# Mutating an antibody Fv against a GntR family regulator

The target, a GntR family transcriptional regulator from Streptomycetaceae (possibly one domain of it): MSVRADDPRPPKVQVAAILRDEITSGGIAPGQRLDSVRALALRFGIASQTVTSALKILIEEGVIRSVPNRGYFVQSPTDDPQGSSEYQAIVKRLDEVSEAVRLLTDRVADLEGTVRRDGK

The starting antibody Fv: VH: QVQLQQPGAELVKPGASVKLSCKASGYTFTSYHMNWVKQRPGQGLEWIGNISPASGDTHYNEKFKNKATLTVDTSSSTAYMQLSSLTSDDSAVYYCANYIGNKAYWGQGTLVTVSA VL: DIVMTQAAPSVPVTPGESVSISCRSSKSLLYLLGINLLYWFLQRPGQSPQLLIYRASDRGSGVPDRFSGSGSGTAFTLRISRVEAEDVGVYYCLQSLQLPLTFGAGTKLELK

Here is the predicted structure of the unmutated complex.
């Protein structure tokens, strides 16, 4: 993925989006260190200050964290402020509901398959 | 087009070391972590570790920490995994793999056979 | 380490049927932004693994829509509708929430 001139978004927003997608897709695991600002600047063909601005966006979103003298790291669930008891309770309820929907969807699909064979 | 090229096979003696190569093409080698995966014949997949080509940072599965050493040569766009003190338990197919966008790319694997 | 469990070592199927393959994790794979860090791979006989699903439910590039992923937290399902002969192989789940990355033991899809 690269910064595109035909994308109307500023380069810092484009870089943040690329890195966010890689992190949320599991391309860089939680707790791993990001490449240095210099390495990212070389990768994206942009100024180091633009990379730093992109990383600031990701920090504000809680996707990465800055560790003094060590660099930037993908946010770990154990380090995430969004690990509040309320957030975890909501996530647990969504997991339960999603599983119930999955099971019902499978049963409906099986029934629909049977009806199609038998009814025609 | 992204390719990860690996040698097809290596035959090695117990107690020796082997250095497996993975030559990357079709993308910017330094932009993505390289993963290594073991598969014994007829068995499942085990993650060995990964390396950032840009920084040289490595992460290992503790099971392989004293077995595998991951390196890169950025000038040739090649990742390496050295396996040391080989035993019959090390006989397996070893893959290199990376994730670029919504695709995962795997080498064809190198069959390592440890035989006296 | 996060343990990934695929309870069925094999699943027999007739071409044209639909099948579901299960994967459970010893720890919730739910990450930031509601994303589950789970992959599904298919390894056909004699081939390297290929990506089917990432983020538990997103199809990889070029993957037919008869493959769908679902689930969240600790329980995940890969569904294959209208199974074709080319779908034979071993299906693996992989978690990427925590190092070391860990695979399930695999579920082999076999033609009856």
């Amino acid at each position: 993925m690269s910064v595109r001139a035909d994308d109307p978004r500023p380069p810092k927003v484009q870089v943040a989006a690329i890195l966010r997608d890689e992190i949320t897709s599991g391309g860089i695991a939680p707790g791993q260190r990001l490449d240095s600002v210099r390495a990212l600047a070389l990768r994206f063909g942009i100024a180091s200050q633009t990379v730093t601005s992109a990383l600031k966006i990701l920090i504000e979103e809680g996707v990465i964290r800055s560790v003094p003298n060590r660099g930037y790291f993908v946010q770990s669930p154990t380090d995430d402020p969004q690990g509040s008891s309320e957030y975890q309770a909501i996530v647990k309820r969504l997991d339960e509901v999603s599983e119930a929907v999955r099971l019902l969807t499978d049963r409906v699909a099986d029934l629909e398959g049977t009806v199609r064979r038998d009814g025609k | 087009q992204v390719q990860l090229q690996q040698p097809g096979a290596e035959l090695v003696k117990p107690g020796a070391s082997v250095k497996l190569s993975c030559k990357a093409s079709g993308y910017t080698f330094t932009s993505y972590h390289m993963n290594w995966v073991k598969q014994r014949p007829g068995q499942g997949l085990e993650w060995i570790g990964n390396i950032s080509p840009a920084s040289g940072d490595t992460h290992y599965n503790e099971k392989f920490k004293n077995k595998a050493t991951l390196t890169v040569d950025t000038s040739s766009s090649t990742a390496y995994m050295q396996l040391s003190s080989l035993t019959s338990d090390d006989s397996a197919v070893y893959y290199c793999a990376n994730y670029i966008g919504n695709k995962a790319y795997w080498g064809q694997g190198t069959l390592v056979t440890v035989s006296a | 380490d996060i343990v990934m469990t695929q309870a069925a070592p094999s699943v027999p199927v007739t071409p044209g049927e639909s099948v579901s393959i299960s994967c459970r994790s010893s720890k919730s794979l739910l990450y930031l932004l509601g994303i589950n860090l789970l992959y599904w791979f298919l390894q056909r006989p004699g081939q390297s693994p290929q990506l089917l699903i990432y983020r538990a439910s997103d199809r990889g590039s070029g993957v037919p829509d008869r493959f769908s992923g679902s689930g969240s937290g600790t329980a995940f399902t890969l569904r294959i509708s209208r199974v074709e002969a080319e779908d034979v192989g071993v299906y693996y789940c992989l978690q990427s929430l925590q190092l070391p990355l860990t695979f399930g033991a695999g579920t082999k899809l076999e033609l009856k």

The site centred on the target's helix from Arg20 to Ser25 and the following loop out to Asp35, with Gln75 and Pro77 alongside. The light chain (LC) covered the helix and Pro30, while the heavy chain (HC) met Gln32, Arg33 and Asp35.

Antibody residues are marked HC or LC and numbered sequentially along each chain; unmarked residues are the target's. Each mutant was compared with its parent, the best design up to that point. All structures and mutational effects were inferred from computer predictions, not measured.

## HC H33R

HC His33, in CDR-H1, only grazed Ile28 and Gln32. Predicted affinity after H33R turned out higher, and this mutant became the parent.

The arginine packed against Gln32 and hydrogen-bonded to the backbone of the target's Arg33. Its length probably let it reach a partner that histidine could not.

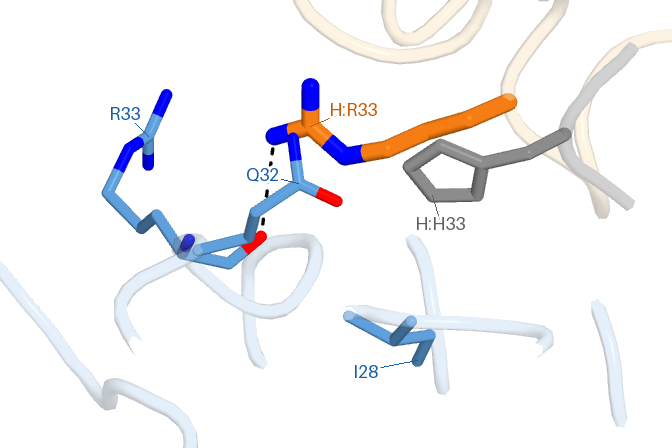
HC H33R beside target Ile28, Gln32 and Arg33, with the old side chain gray, the new one orange and the target blue. The close-ups each come from a single predicted structure, whose polar contacts are dashed; the text goes by what most predictions agree on, which may be fewer bonds.

## HC D57V and LC S57D/L97F

HC Asp57 lay against the target's Arg33, LC Leu97 packed on Pro77, and LC Ser57 had no lasting contact. These mutations greatly loosened the modelled grip and were dropped.

LC Phe97 still met Pro77 and LC Asp57 made no steady contact, while HC Val57 hardly reached Arg33. Removing a negative charge beside that arginine may have hurt, though no mutation was tested alone.

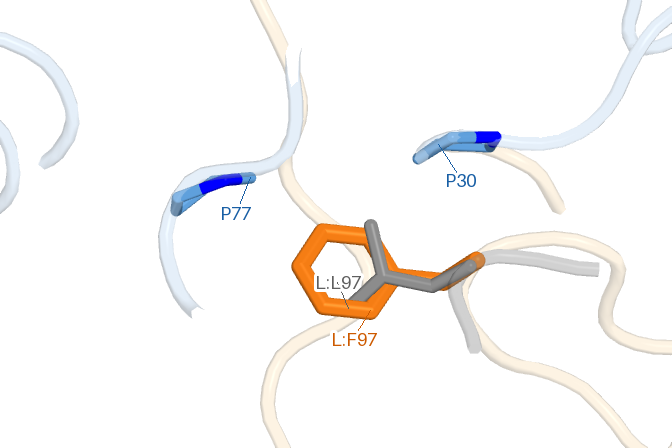
LC L97F with target Pro30 and Pro77.

## HC G101S and LC I35T/L37Y

In CDR-L1, LC Ile35 rested on Thr24 and LC Leu37 on Pro30. HC Gly101, in CDR-H3, had no stable partner. In silico, the mutant's affinity improved over the parent's, and all three mutations were kept.

LC Tyr37 hydrogen-bonded to the Ile23 backbone and packed against Thr24, Gly26 and Pro30. LC Thr35 stayed on Thr24, HC Ser101 bonded to Asp21, and LC Tyr31 gained a bond to the Ser76 backbone. Tyrosine plausibly filled the end of the helix better, but the credit belonged to the set.

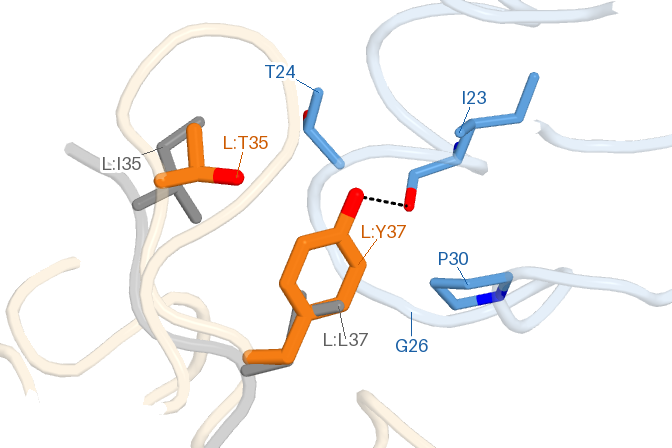
LC L37Y and I35T with target Ile23, Thr24, Gly26 and Pro30.

## HC T30K/N50R and LC L30Q/Y39T

HC Thr30 brushed Asp35, and HC Asn50 hydrogen-bonded to Gln32. LC Leu30 packed on Gln88, and LC Tyr39 bonded to the Ser25 backbone. The mutant was expected to bind more strongly and became the new parent.

HC Arg50 kept the Gln32 bond and also reached the Gly26 backbone. HC Arg33 shifted onto Ile28 and formed a salt bridge with Asp35, which HC Lys30 only skimmed. These gains apparently outweighed the lost contacts at both LC positions and between HC Ser101 and Asp21.

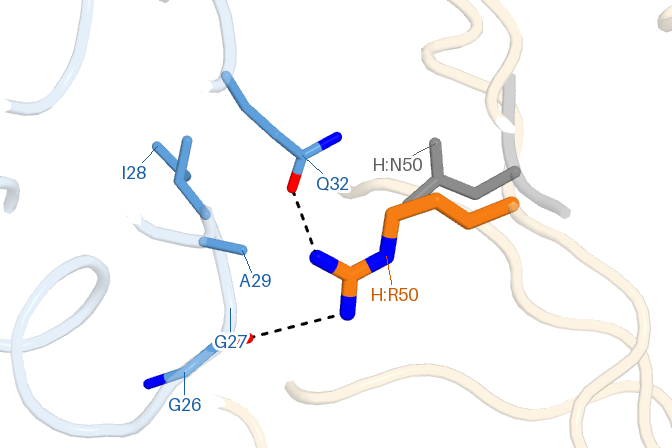
HC N50R beside the target loop from Gly26 to Ala29, and Gln32.

## HC R33Y

HC Arg33 now touched Ile28, Asp35 and the backbone of the target's Arg33. Computed affinity after R33Y came out lower, so arginine stayed.

Tyrosine packed on Ala29 and Gln32 but replaced neither the salt bridge nor the backbone bond, and HC Arg50 lost its hydrogen bonds. Like histidine, it seemed a poorer match than a long, positively charged side chain.

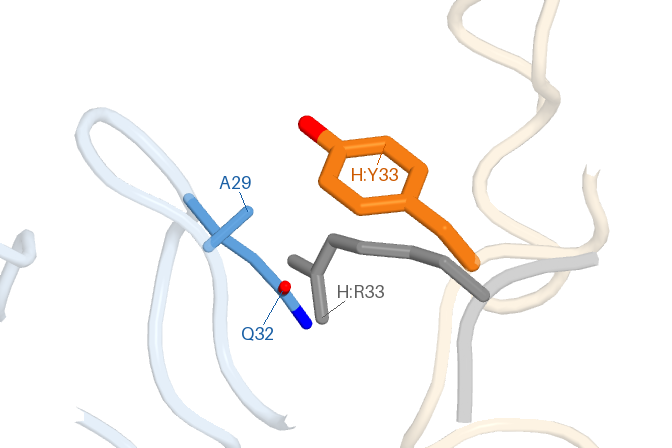
HC R33Y with target Ala29 and Gln32, the old binder laid onto the new pose.

## LC Y37W

LC Tyr37 bonded to the Ile23 backbone amid Thr24, Gly26 and Pro30. Y37W sharply loosened the predicted grip and was discarded.

The mutant could not be placed reliably on the target. Tryptophan is bulkier and lacks the hydroxyl, and either difference might have mattered.

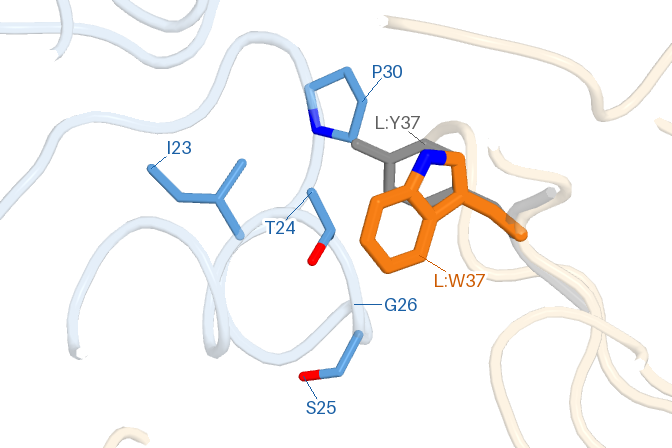
LC Y37W laid onto the parent's pose, with target Ile23 to Gly26 and Pro30.

## LC L33P/Y54W/S96A

LC Leu33 packed on Arg20 and Val63, and framework residue LC Tyr54 on Ser25. LC Ser96 lightly touched Ser25, Gly26, Ala29 and Pro30. In silico, affinity fell far below the parent's, and the set was rejected.

No trustworthy pose emerged to explain why. Proline could have distorted CDR-L1, or tryptophan crowded the helix.

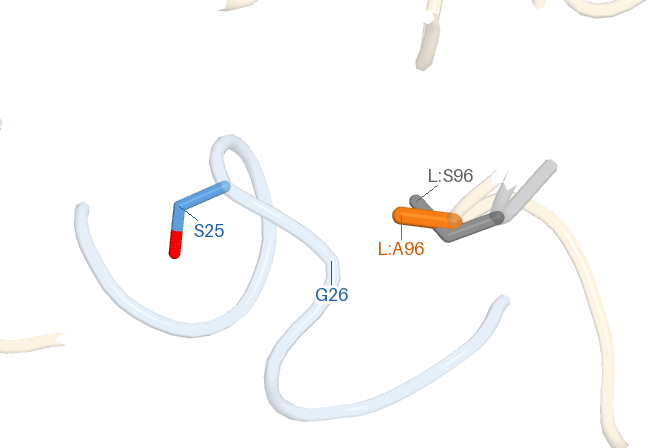
LC S96A with target Ser25 and Gly26.

## HC D57S and LC Y37R/Y54F

HC Asp57 formed a salt bridge with the target's Arg33, LC Tyr37 sat at the helix end, and LC Tyr54 lay on Ser25. The mutant was expected to bind much more weakly, so the parent stood.

LC Phe54 kept its packing, but HC Ser57 lost the salt bridge. LC Arg37 bonded to the Ile23 and Ile28 backbones yet left Thr24, and LC Tyr31 rearranged. Backbone bonds apparently could not offset these losses.

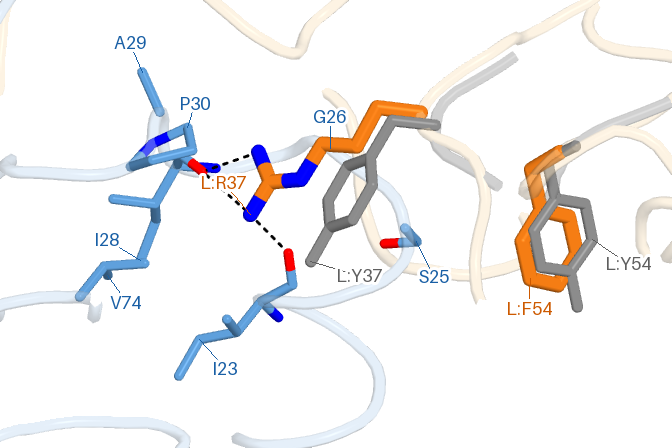
LC Y37R and Y54F near target Ile23, Ser25, Gly26, Ile28 and Pro30.

## HC S31Q/D57E and LC Y37I/S96W

HC Ser31 packed on Arg43, HC Asp57 paired with the target's Arg33, LC Tyr37 held Ile23, and LC Ser96 skirted Ser25 and Gly26. Predicted affinity after these mutations was far lower, and none was kept.

The pose was too uncertain to read. Isoleucine cannot make tyrosine's side-chain hydrogen bond, and tryptophan may not fit where serine did.

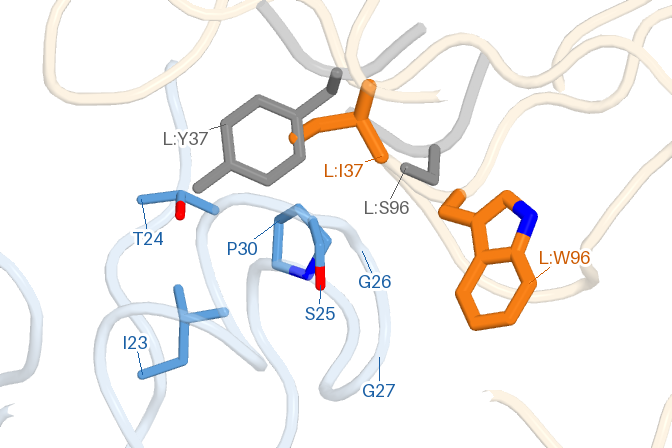
LC Y37I and S96W with target Ile23 to Gly27 and Pro30.

## HC S31T and LC L32M/L33K

HC Ser31 touched Arg43. LC Leu32 and LC Leu33 both packed on Val63, the latter also on Arg20. The mutations weakened the modelled hold severely and were abandoned.

There was no dependable pose. One possibility is that lysine put an unwelcome positive charge beside Arg20 and the nonpolar Val63.

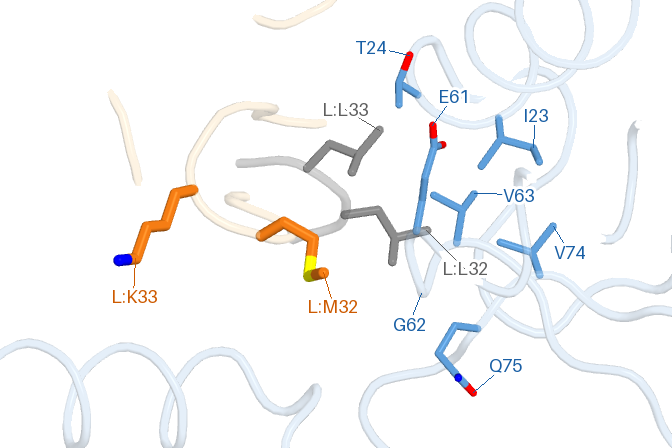
LC L32M and L33K laid onto the parent's pose, near target Ile23, Thr24, Val63 and Gln75.

## HC S52R

HC Ser52, in CDR-H2, made only glancing contact with Asp35. In silico, affinity declined steeply with S52R, so serine stayed.

The new arginine formed a salt bridge with Asp35 and bonded to the Leu34 backbone, but pressed against the target's positively charged Arg33. Meanwhile HC Arg33 lost its own bridge to Asp35, and HC Arg50 its hydrogen bonds. The extra charge probably repelled the target and competed with its neighbours.

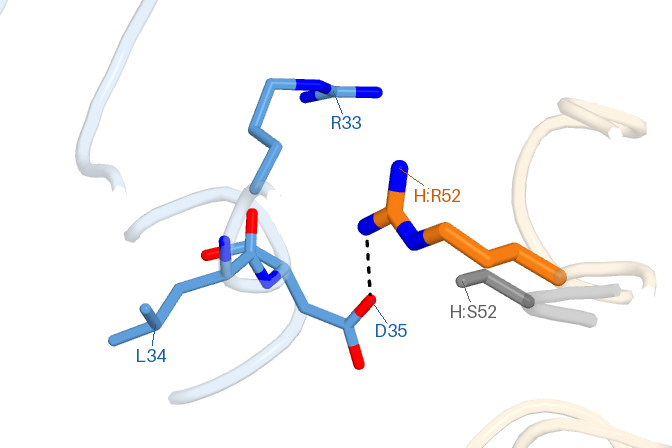
HC S52R with target Arg33, Leu34 and Asp35.

## HC S52V

Valine replaced the same serine at the edge of Asp35. The mutant was expected to bind on par with the parent, which was retained.

Valine also just brushed Asp35. HC Arg50 let go of Gly26 and HC His59 of Gln32, at no evident cost. A small, neutral residue seemed sufficient here.

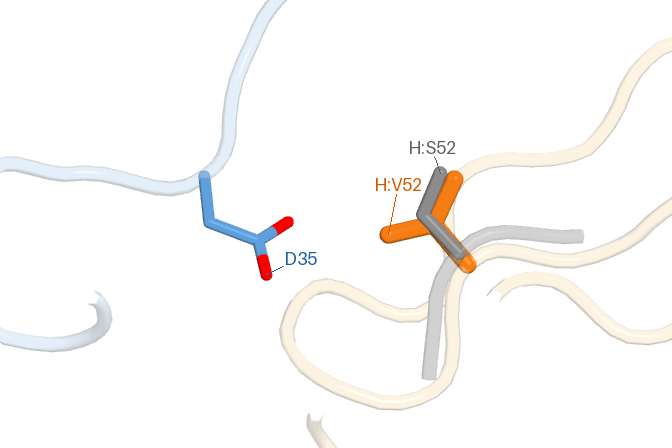
HC S52V with target Asp35.

## LC Y31Q/L97R/L99R

LC Tyr31 packed on Pro30 and Gln75 to Pro77, bonding to the Ser76 backbone. In CDR-L3, LC Leu97 grazed Pro30 and LC Leu99 lay on Ala29 and Gln32. Computed affinity turned out far lower, and the mutations were dropped.

The complex could not be modelled with confidence. Replacing an aromatic ring and leucines with polar and charged groups likely suited this proline-bearing surface poorly.

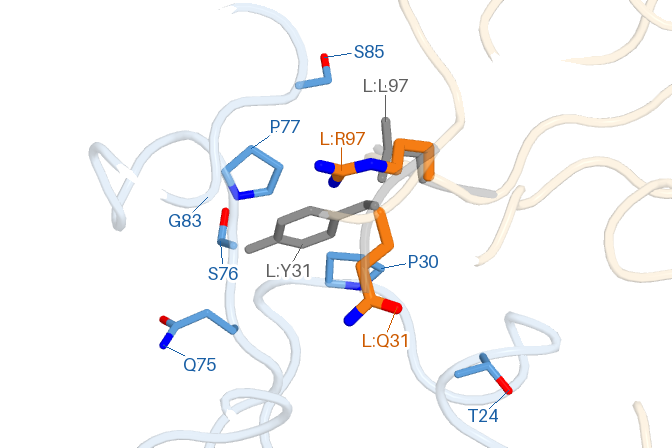
LC Y31Q and L97R laid onto the parent's pose, near target Pro30 and Gln75 to Pro77.

## LC Y37L

This mutation restored the original leucine where LC Tyr37 touched Ile23, Thr24, Gly26 and Pro30. It loosened the predicted grip greatly, so tyrosine stayed.

Leucine still packed on Thr24 and Pro30 but lost Gly26 and the Ile23 bond, and LC Tyr31 gave up its Ser76 bond. Taken with Y37W, this suggested that tyrosine's shape and hydroxyl mattered together.

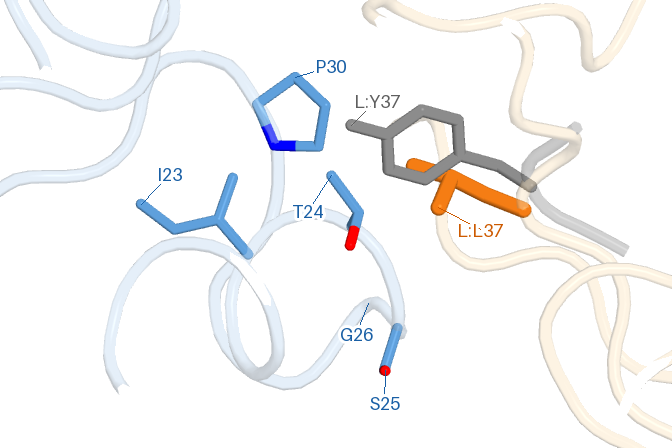
LC Y37L with target Ile23 to Gly26 and Pro30.

## The best design

The best design carried HC T30K/H33R/N50R/G101S and LC L30Q/I35T/L37Y/Y39T. It had a confidently modelled interface and far better predicted binding than the start.

Its sequence: VH: QVQLQQPGAELVKPGASVKLSCKASGYTFKSYRMNWVKQRPGQGLEWIGRISPASGDTHYNEKFKNKATLTVDTSSSTAYMQLSSLTSDDSAVYYCANYISNKAYWGQGTLVTVSA VL: DIVMTQAAPSVPVTPGESVSISCRSSKSLQYLLGTNYLTWFLQRPGQSPQLLIYRASDRGSGVPDRFSGSGSGTAFTLRISRVEAEDVGVYYCLQSLQLPLTFGAGTKLELK

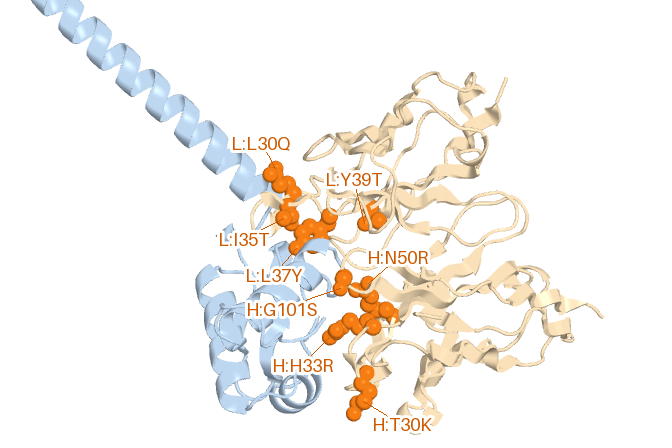
The whole complex, target pale blue and binder pale orange, with side chains that differ from the start as orange spheres.

## What this target wants

The predictions most clearly favored tyrosine at LC 37, bonding to the Ile23 backbone, and arginine at HC 33, reaching Asp35 and the nearby backbone. Both were supported by single mutations.

With less direct evidence, they favored HC Arg50 at Gln32, HC Asp57 opposite the target's Arg33, LC Tyr31 over Pro30 and Pro77, and leucines at LC 32, 33 and 99 against Val63 and Ala29. LC Arg55 paired with Asp21 but was never varied.

They favored keeping HC 52 small and neutral, and argued against leucine or tryptophan at LC 37, added positive charge beside the target's Arg33, and, more tentatively, charged replacements for the LC leucines.